# Tuning a minibinder against a winged helix protein

The target is a winged helix DNA-binding protein from Alphaproteobacteria, possibly just one domain of it. The site spans helices, strands and neighboring loops.

Target sequence: MTTTSDGEALSDNPVTGTLHTVTKEYFDLTRLIERLHRRLLDVVRNELINNGINQVNAVQAMLLANIGEEEIVIRDLTSRGYYLGSNVSYNIKKLVDLGFLTQTRAPHDKRSFTICLTDKGKQVSELIGTLQGQLAERFVGEIVDVDEVKAGTKLLRRLERSYTDYIDFGDL

Starting binder: SILDNLSDEEFQEVMRAYNEEQREKYYQETGDESAFDMDDETFSMLILTLSDKGLEELEQFAEEFFQ

Predicted starting complex, target first:
Amino acid sequence: MTTTSDGEALSDNPVTGTLHTVTKEYFDLTRLIERLHRRLLDVVRNELINNGINQVNAVQAMLLANIGEEEIVIRDLTSRGYYLGSNVSYNIKKLVDLGFLTQTRAPHDKRSFTICLTDKGKQVSELIGTLQGQLAERFVGEIVDVDEVKAGTKLLRRLERSYTDYIDFGDL
Amino acid sequence: SILDNLSDEEFQEVMRAYNEEQREKYYQETGDESAFDMDDETFSMLILTLSDKGLEELEQFAEEFFQ
């Protein structure tokens, strides 16, 4: 046994070999998440174009879809993980000015802003909801089965929770 | 609008700069020290809704900031 190869031999250890495989699969997954997000925005942008909607971009359309029928405090949109902080305020103000959202300051707390969809905003939200339903019908059963969707959703929720815990508690 | 064409990093940079300037201005005009306690998201929403020209003012700031 050579004196220095044990440190490098961690890659030859069955435990190290398993860790290498796990690391590769995790990296592949994180890269796929990034690419799928961009692809989803491209799908939404194409749908907006096909319907002659040019006042809002894909990010703003998804924001309208994620609000849905709710009256929500803006801080809750950020905590849901959908949006960058300062970008949220800009997009909301733009959507209010364009008539897609109404916005109200809470009567007892100037730090609280609630928003909800106008009828114009609901039309965009419903367009995105219809698109998602059509994609689900086309893909589930032909491309993936329901059990694969459930397993993927479970995996992604676990990772989301793990990332949130890492950010909040710092597993340094 | 210049804002629509910025990268995420450029947008965050200009918004941070704008908020920094606007927190002091808001305090000088109102006496409200909470301008320094609000997170950037909440303060941005407050300052953008102070007038109907909030986006126009931000857009002008951004044009000068990148020139």

All structures and binding effects here, however plausible, come from computation and have not been measured.

Below, residues numbered up to 67 are the binder's, and higher numbers are the target's. Initially, binder helix 3 lies against I74, S89, I92, K93 and F113, helix 1 meets S86, N87 and Y90, and helix 4 meets Y90, K93 and K94. Each design is compared with the parent sequence, meaning the best one so far.

## Helix 3 and the surface around I74 and I92

The E41->F design's affinity probably rises above the parent's. The glutamate hydrogen-bonds to T78 and, through a backbone contact, to S89. The phenylalanine instead nestles against I74, V88, S89 and I92, a mostly nonpolar patch that plausibly dislikes a nearby charge. The swap is kept.

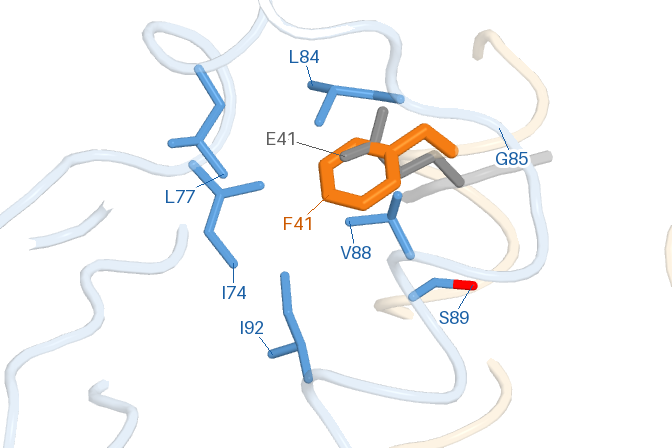
E41->F beside I74, V88, S89 and I92, with the old side chain gray, the new one orange and target residues blue. Only one of the repeated predictions is pictured each time, with dashes for its possible hydrogen bonds; the text goes by what most predictions agree on, which may be fewer bonds.

With M45->L, binding is expected to increase. Both side chains touch I92 and F113, but leucine trades S89 for I74. Meanwhile F41 gains G85 and a backbone hydrogen bond to S89, and S44 bonds to S86. The shorter, branched residue may let the helix settle more snugly, and it joins the parent sequence.

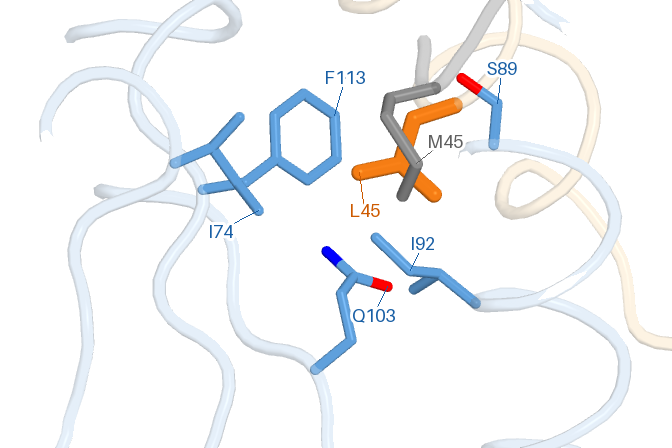
M45->L among target I74, S89, I92 and F113.

Following F11->K, L45->Q, L50->A and D52->G together, predicted binding is greatly reduced. No reliable complex emerges, so the new contacts are unknown. L50 and D52 only graze the target, whereas F11 rests on N87 and Y90 and L45 occupies the nonpolar patch. Making those last two polar is the likely trouble, though no swap is isolated.

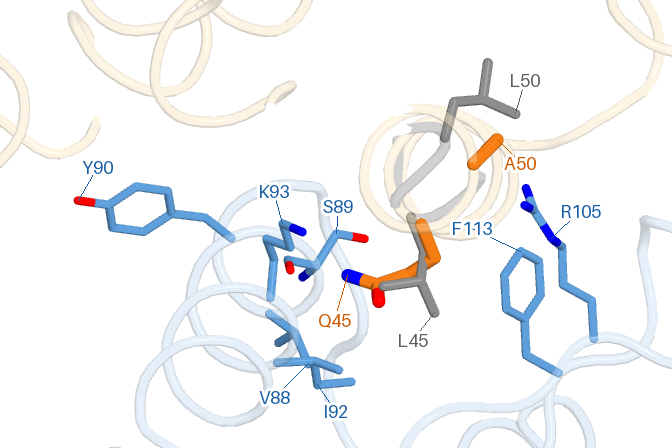
L45->Q and L50->A laid onto the parent's pose, near I92, R105 and F113.

## Along the target helix from S86 to K94

What L55->F does, basically, is cut predicted binding sharply. The leucine in helix 4 sits against Y90, K93 and K94, whose ring and long lysine stems offer nonpolar surface. The design cannot be placed with confidence, perhaps because a rigid ring is too bulky here.

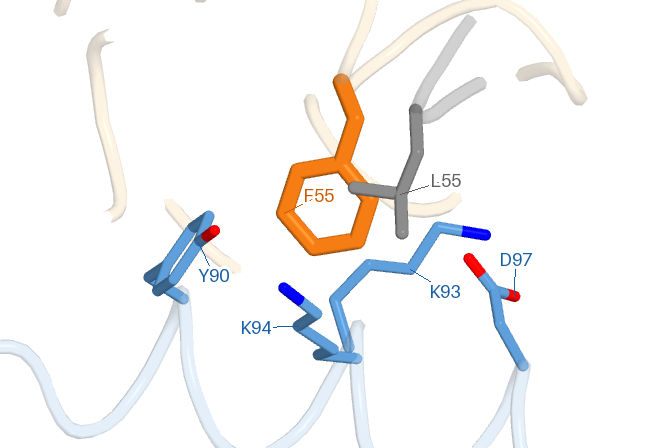
L55->F beside target Y90, K93, K94 and D97.

As far as modelled binding goes, L48->V is very detrimental. L48 leans on S89 and K93 and makes a backbone hydrogen bond to K93. Valine leaves the binding mode uncertain; it has less reach and is less comfortable in a helix, and either could matter.

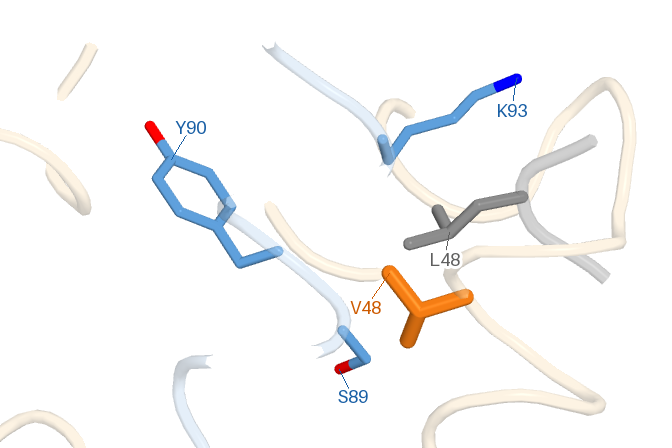
L48->V near target S89, Y90 and K93.

The M15->F design's affinity probably sinks far below the parent's. Methionine lies against little S86, and with phenylalanine there is no trustworthy arrangement to inspect. My guess is that the ring cannot mold itself to the target helix as methionine can.

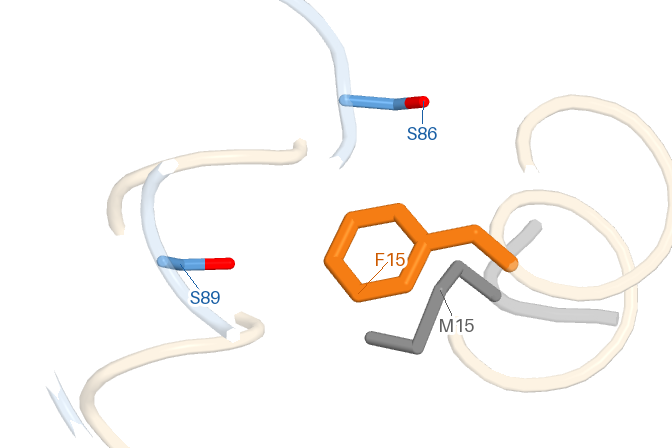
M15->F next to target S86 and S89.

## Helix 1 and the strand at Q103

Once F11->M, F41->A, T49->S and E59->R are combined, binding is expected to increase. M11 retains N87 and Y90. A41 gives up most of the ring's contacts, keeping G85 and the backbone bond to S89. S49 hydrogen-bonds to Q103, which threonine merely touches, and position 59 has no lasting target contact either way.

Elsewhere, D8 gains a backbone bond to N87 and L45 reaches K93 and Q103, while the Y26 bond to K110 and the L48 backbone bond to K93 disappear. No single swap can take the credit, but position 41 evidently need not be aromatic, so the earlier gain may have come partly from removing glutamate. All four swaps carry forward.

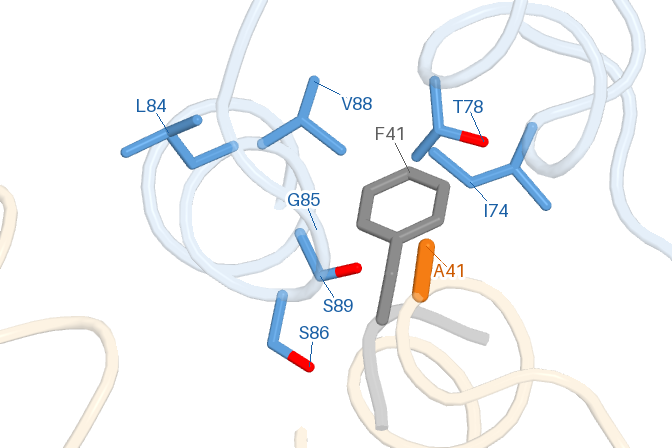
F41->A beside target I74, G85, V88 and S89.

Following S49->E, predicted binding is much weaker. Glutamate keeps the Q103 hydrogen bond and even adds a salt bridge to R105. However, D8 loses its bond to N87, S44 loses its bond to S86, and L45 shifts from Q103 to S89. The longer side chain seems to nudge the whole binder out of position.

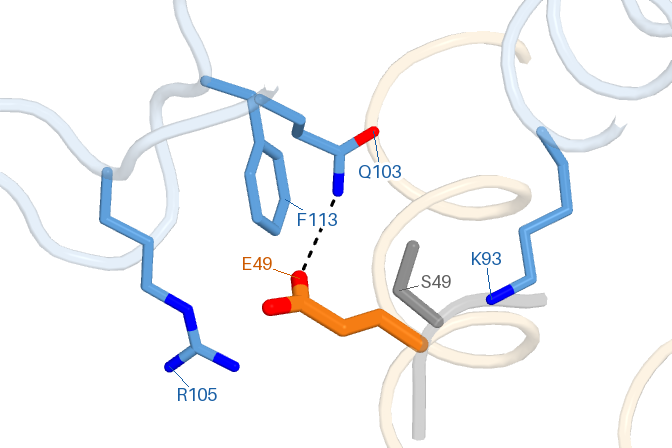
S49->E near target K93, Q103, R105 and F113.

What Q22->M does in the model is leave binding about where it was. Neither side chain at this helix 1 position makes a persistent target contact, which probably explains the indifference. The parent keeps Q22.

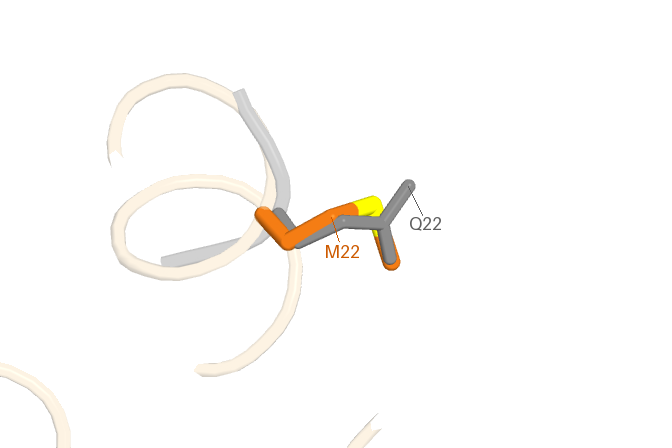
Q22->M, with no target residue close enough to draw.

For predicted binding, the combination of Q12->E, N19->D, S44->F and L55->M is detrimental. E12 still touches L84 but lacks the backbone bond to N87, as D8 now does too. D19 leaves S86, and F44 rests on S86 and S89 without serine's hydrogen bond. M55 preserves leucine's contacts. Stripping hydrogen bonds from S86 and N87 is the likeliest cost, though the swaps cannot be separated.

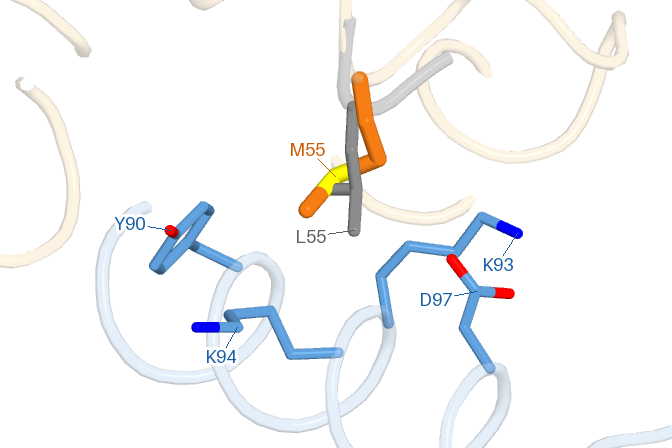
L55->M beside target Y90, K93 and K94.

## Helix 3 between K93 and R75

The L48->Q design's affinity probably falls well below the parent's. Glutamine still lies against K93, but N19 and S44 both lose their bonds to S86. Taken with the valine result, this suggests that leucine's shape and nonpolar character together steady the helix.

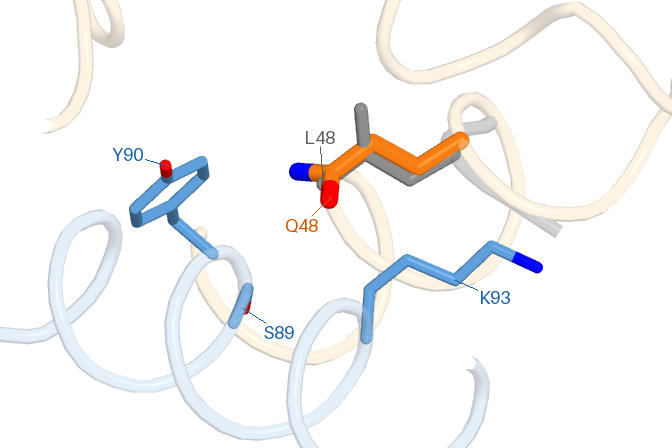
L48->Q near target S89, Y90 and K93.

With L46->N, binding is expected to decrease steeply. L46 covers the ring of F113, and the asparagine design finds no dependable placement. A short polar amide is presumably a poor substitute on an aromatic surface.

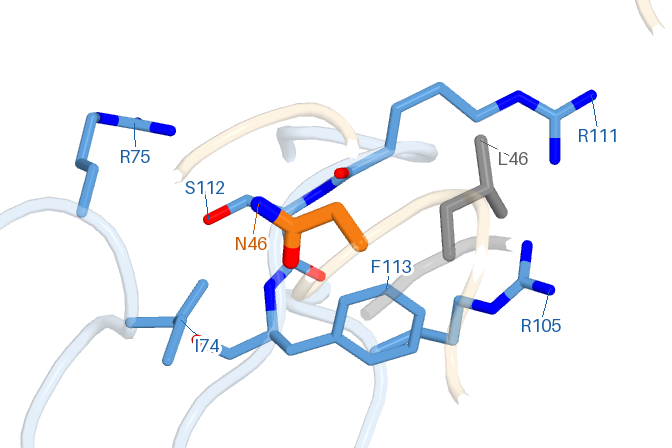
L46->N laid onto the parent's pose, near I74, R111 and F113.

Following T42->E, predicted binding is enhanced. Threonine only brushes I74, R75 and R111. Glutamate lays its stem on I74 and forms a salt bridge with R75, while S49 picks up F113 and L45 lets go of Q103. The extra length and complementary charge appear to put an underused position to work, and E42 enters the parent sequence.

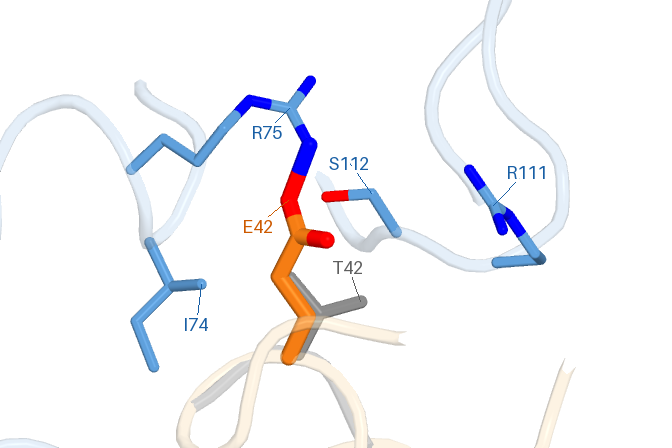
T42->E beside target I74, R75 and R111.

## Around Y90, F113 and S86

What L3->F, M11->R, E42->A and L55->I do together is severely reduce predicted binding. The complex becomes too uncertain to read. L3, M11 and L55 all touch Y90 in the parent, so much of its surroundings changes at once, and alanine cannot bridge to R75. Any of these could contribute.

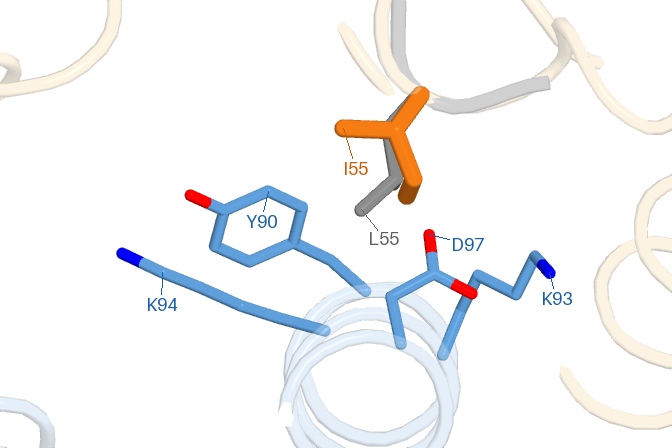
L55->I laid onto the parent's pose, near Y90, K93 and K94.

As for S49->E, now in the E42 background, it is strongly detrimental to modelled binding. The Q103 bond survives and a salt bridge forms, this time with K93, but serine's contact with F113 is gone. In neither background does adding a charge pair make up for what looks like a poor fit.

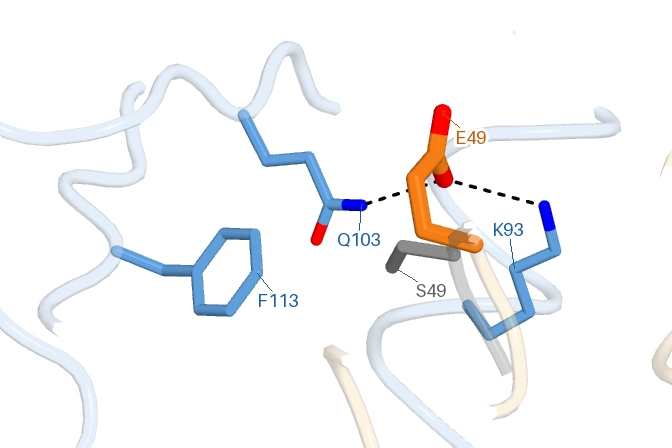
S49->E among target K93, Q103 and F113.

With L3->T, S44->H, L45->H and S51->W, affinity probably drops far below the parent's. No credible docking results. S51 only skims K93, but the other swaps replace a leucine on Y90, a serine bonded to S86 and the leucine amid I74, I92, K93 and F113. Polar histidine in that central spot is a reasonable, unproven suspect.

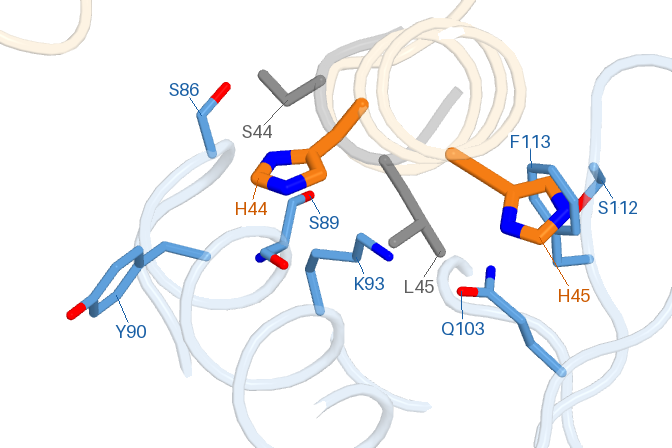
L45->H and S44->H laid onto the parent's pose, near S86, S89, K93 and F113.

Once M15->R is introduced, binding is expected to decrease greatly. Arginine hardly reaches S86, where methionine sits closely. N19 and D40 lose their bonds to S86, and D8's backbone bond moves from N87 to S86. Like phenylalanine, arginine may simply be too big for this junction.

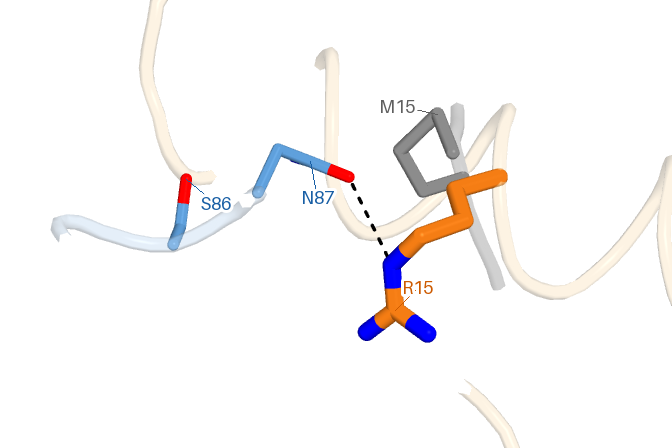
M15->R next to target S86 and N87.

Following S49->I, predicted binding is sharply reduced. Isoleucine touches Q103 and F113 but cannot hydrogen-bond through its side chain. L48 regains its backbone bond to K93, yet N19 and D40 lose their bonds to S86, and M38 leaves R111. As with glutamate, extra bulk here seems to disturb distant contacts.

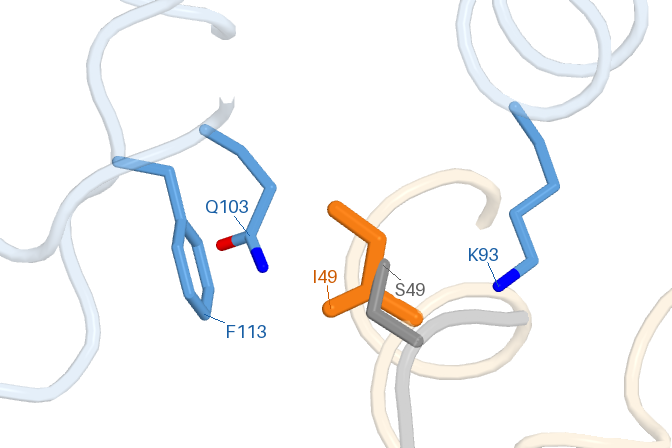
S49->I among target K93, Q103 and F113.

What D40->N, A41->V, L45->S and L55->M do as a group is lower predicted binding drastically. The model cannot settle on a complex. In the parent, D40 and A41 make backbone bonds to S86 and S89, and L55 sits by Y90. Serine at 45 would strip most of the cover from I74, I92 and F113, my leading explanation, although the other swaps may share the blame.

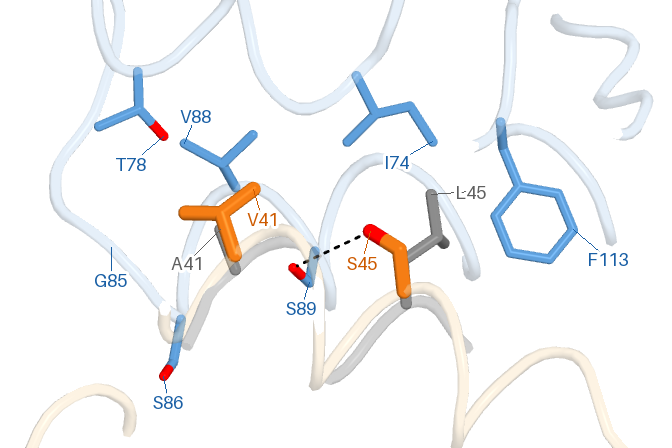
L45->S and A41->V laid onto the parent's pose, near I74, G85, S89 and F113.

## What this target wants

The best design overall is the one completed by T42->E. It differs from the start by F11->M, E41->A, T42->E, M45->L, T49->S and E59->R, has a confidently modelled interface, and is predicted to bind far better.

Final binder: SILDNLSDEEMQEVMRAYNEEQREKYYQETGDESAFDMDDAEFSLLILSLSDKGLEELRQFAEEFFQ

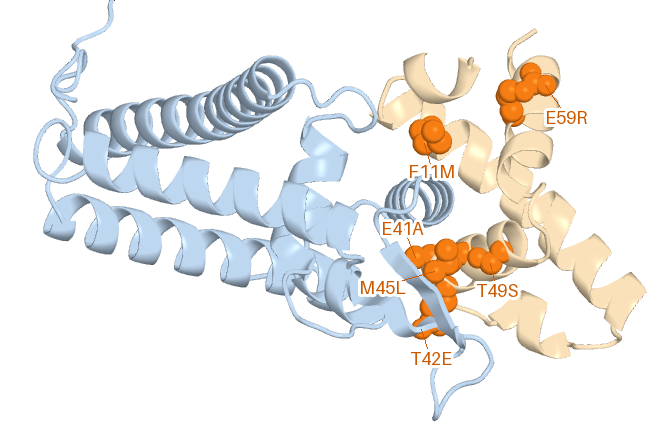
The whole final complex, with the target pale blue, the binder pale orange and side chains changed from the start as orange spheres.

The predictions favor a nonpolar face on helix 3, with leucine at 45 against I74, I92 and F113, at 46 on F113, and at 48 on K93. Position 41 accommodates phenylalanine or, alongside other swaps, alanine. Position 42 prefers glutamate, which reaches R75, and position 49 suits a small serine that bonds to Q103.

Around Y90, the favored design has L3, M11 and L55, with D4 bonding to Y90 and pairing with K94. At S86 and N87 it has flexible M15 and hydrogen bonds from D8, N19, D40 and S44, which often slip in weaker designs.

The predictions argue against polar replacements for the helix 3 leucines, valine at 48, bulky residues at 15 and 49, and phenylalanine at 55. They favor a new salt bridge only where the side chain fits without disturbing the rest of the interface.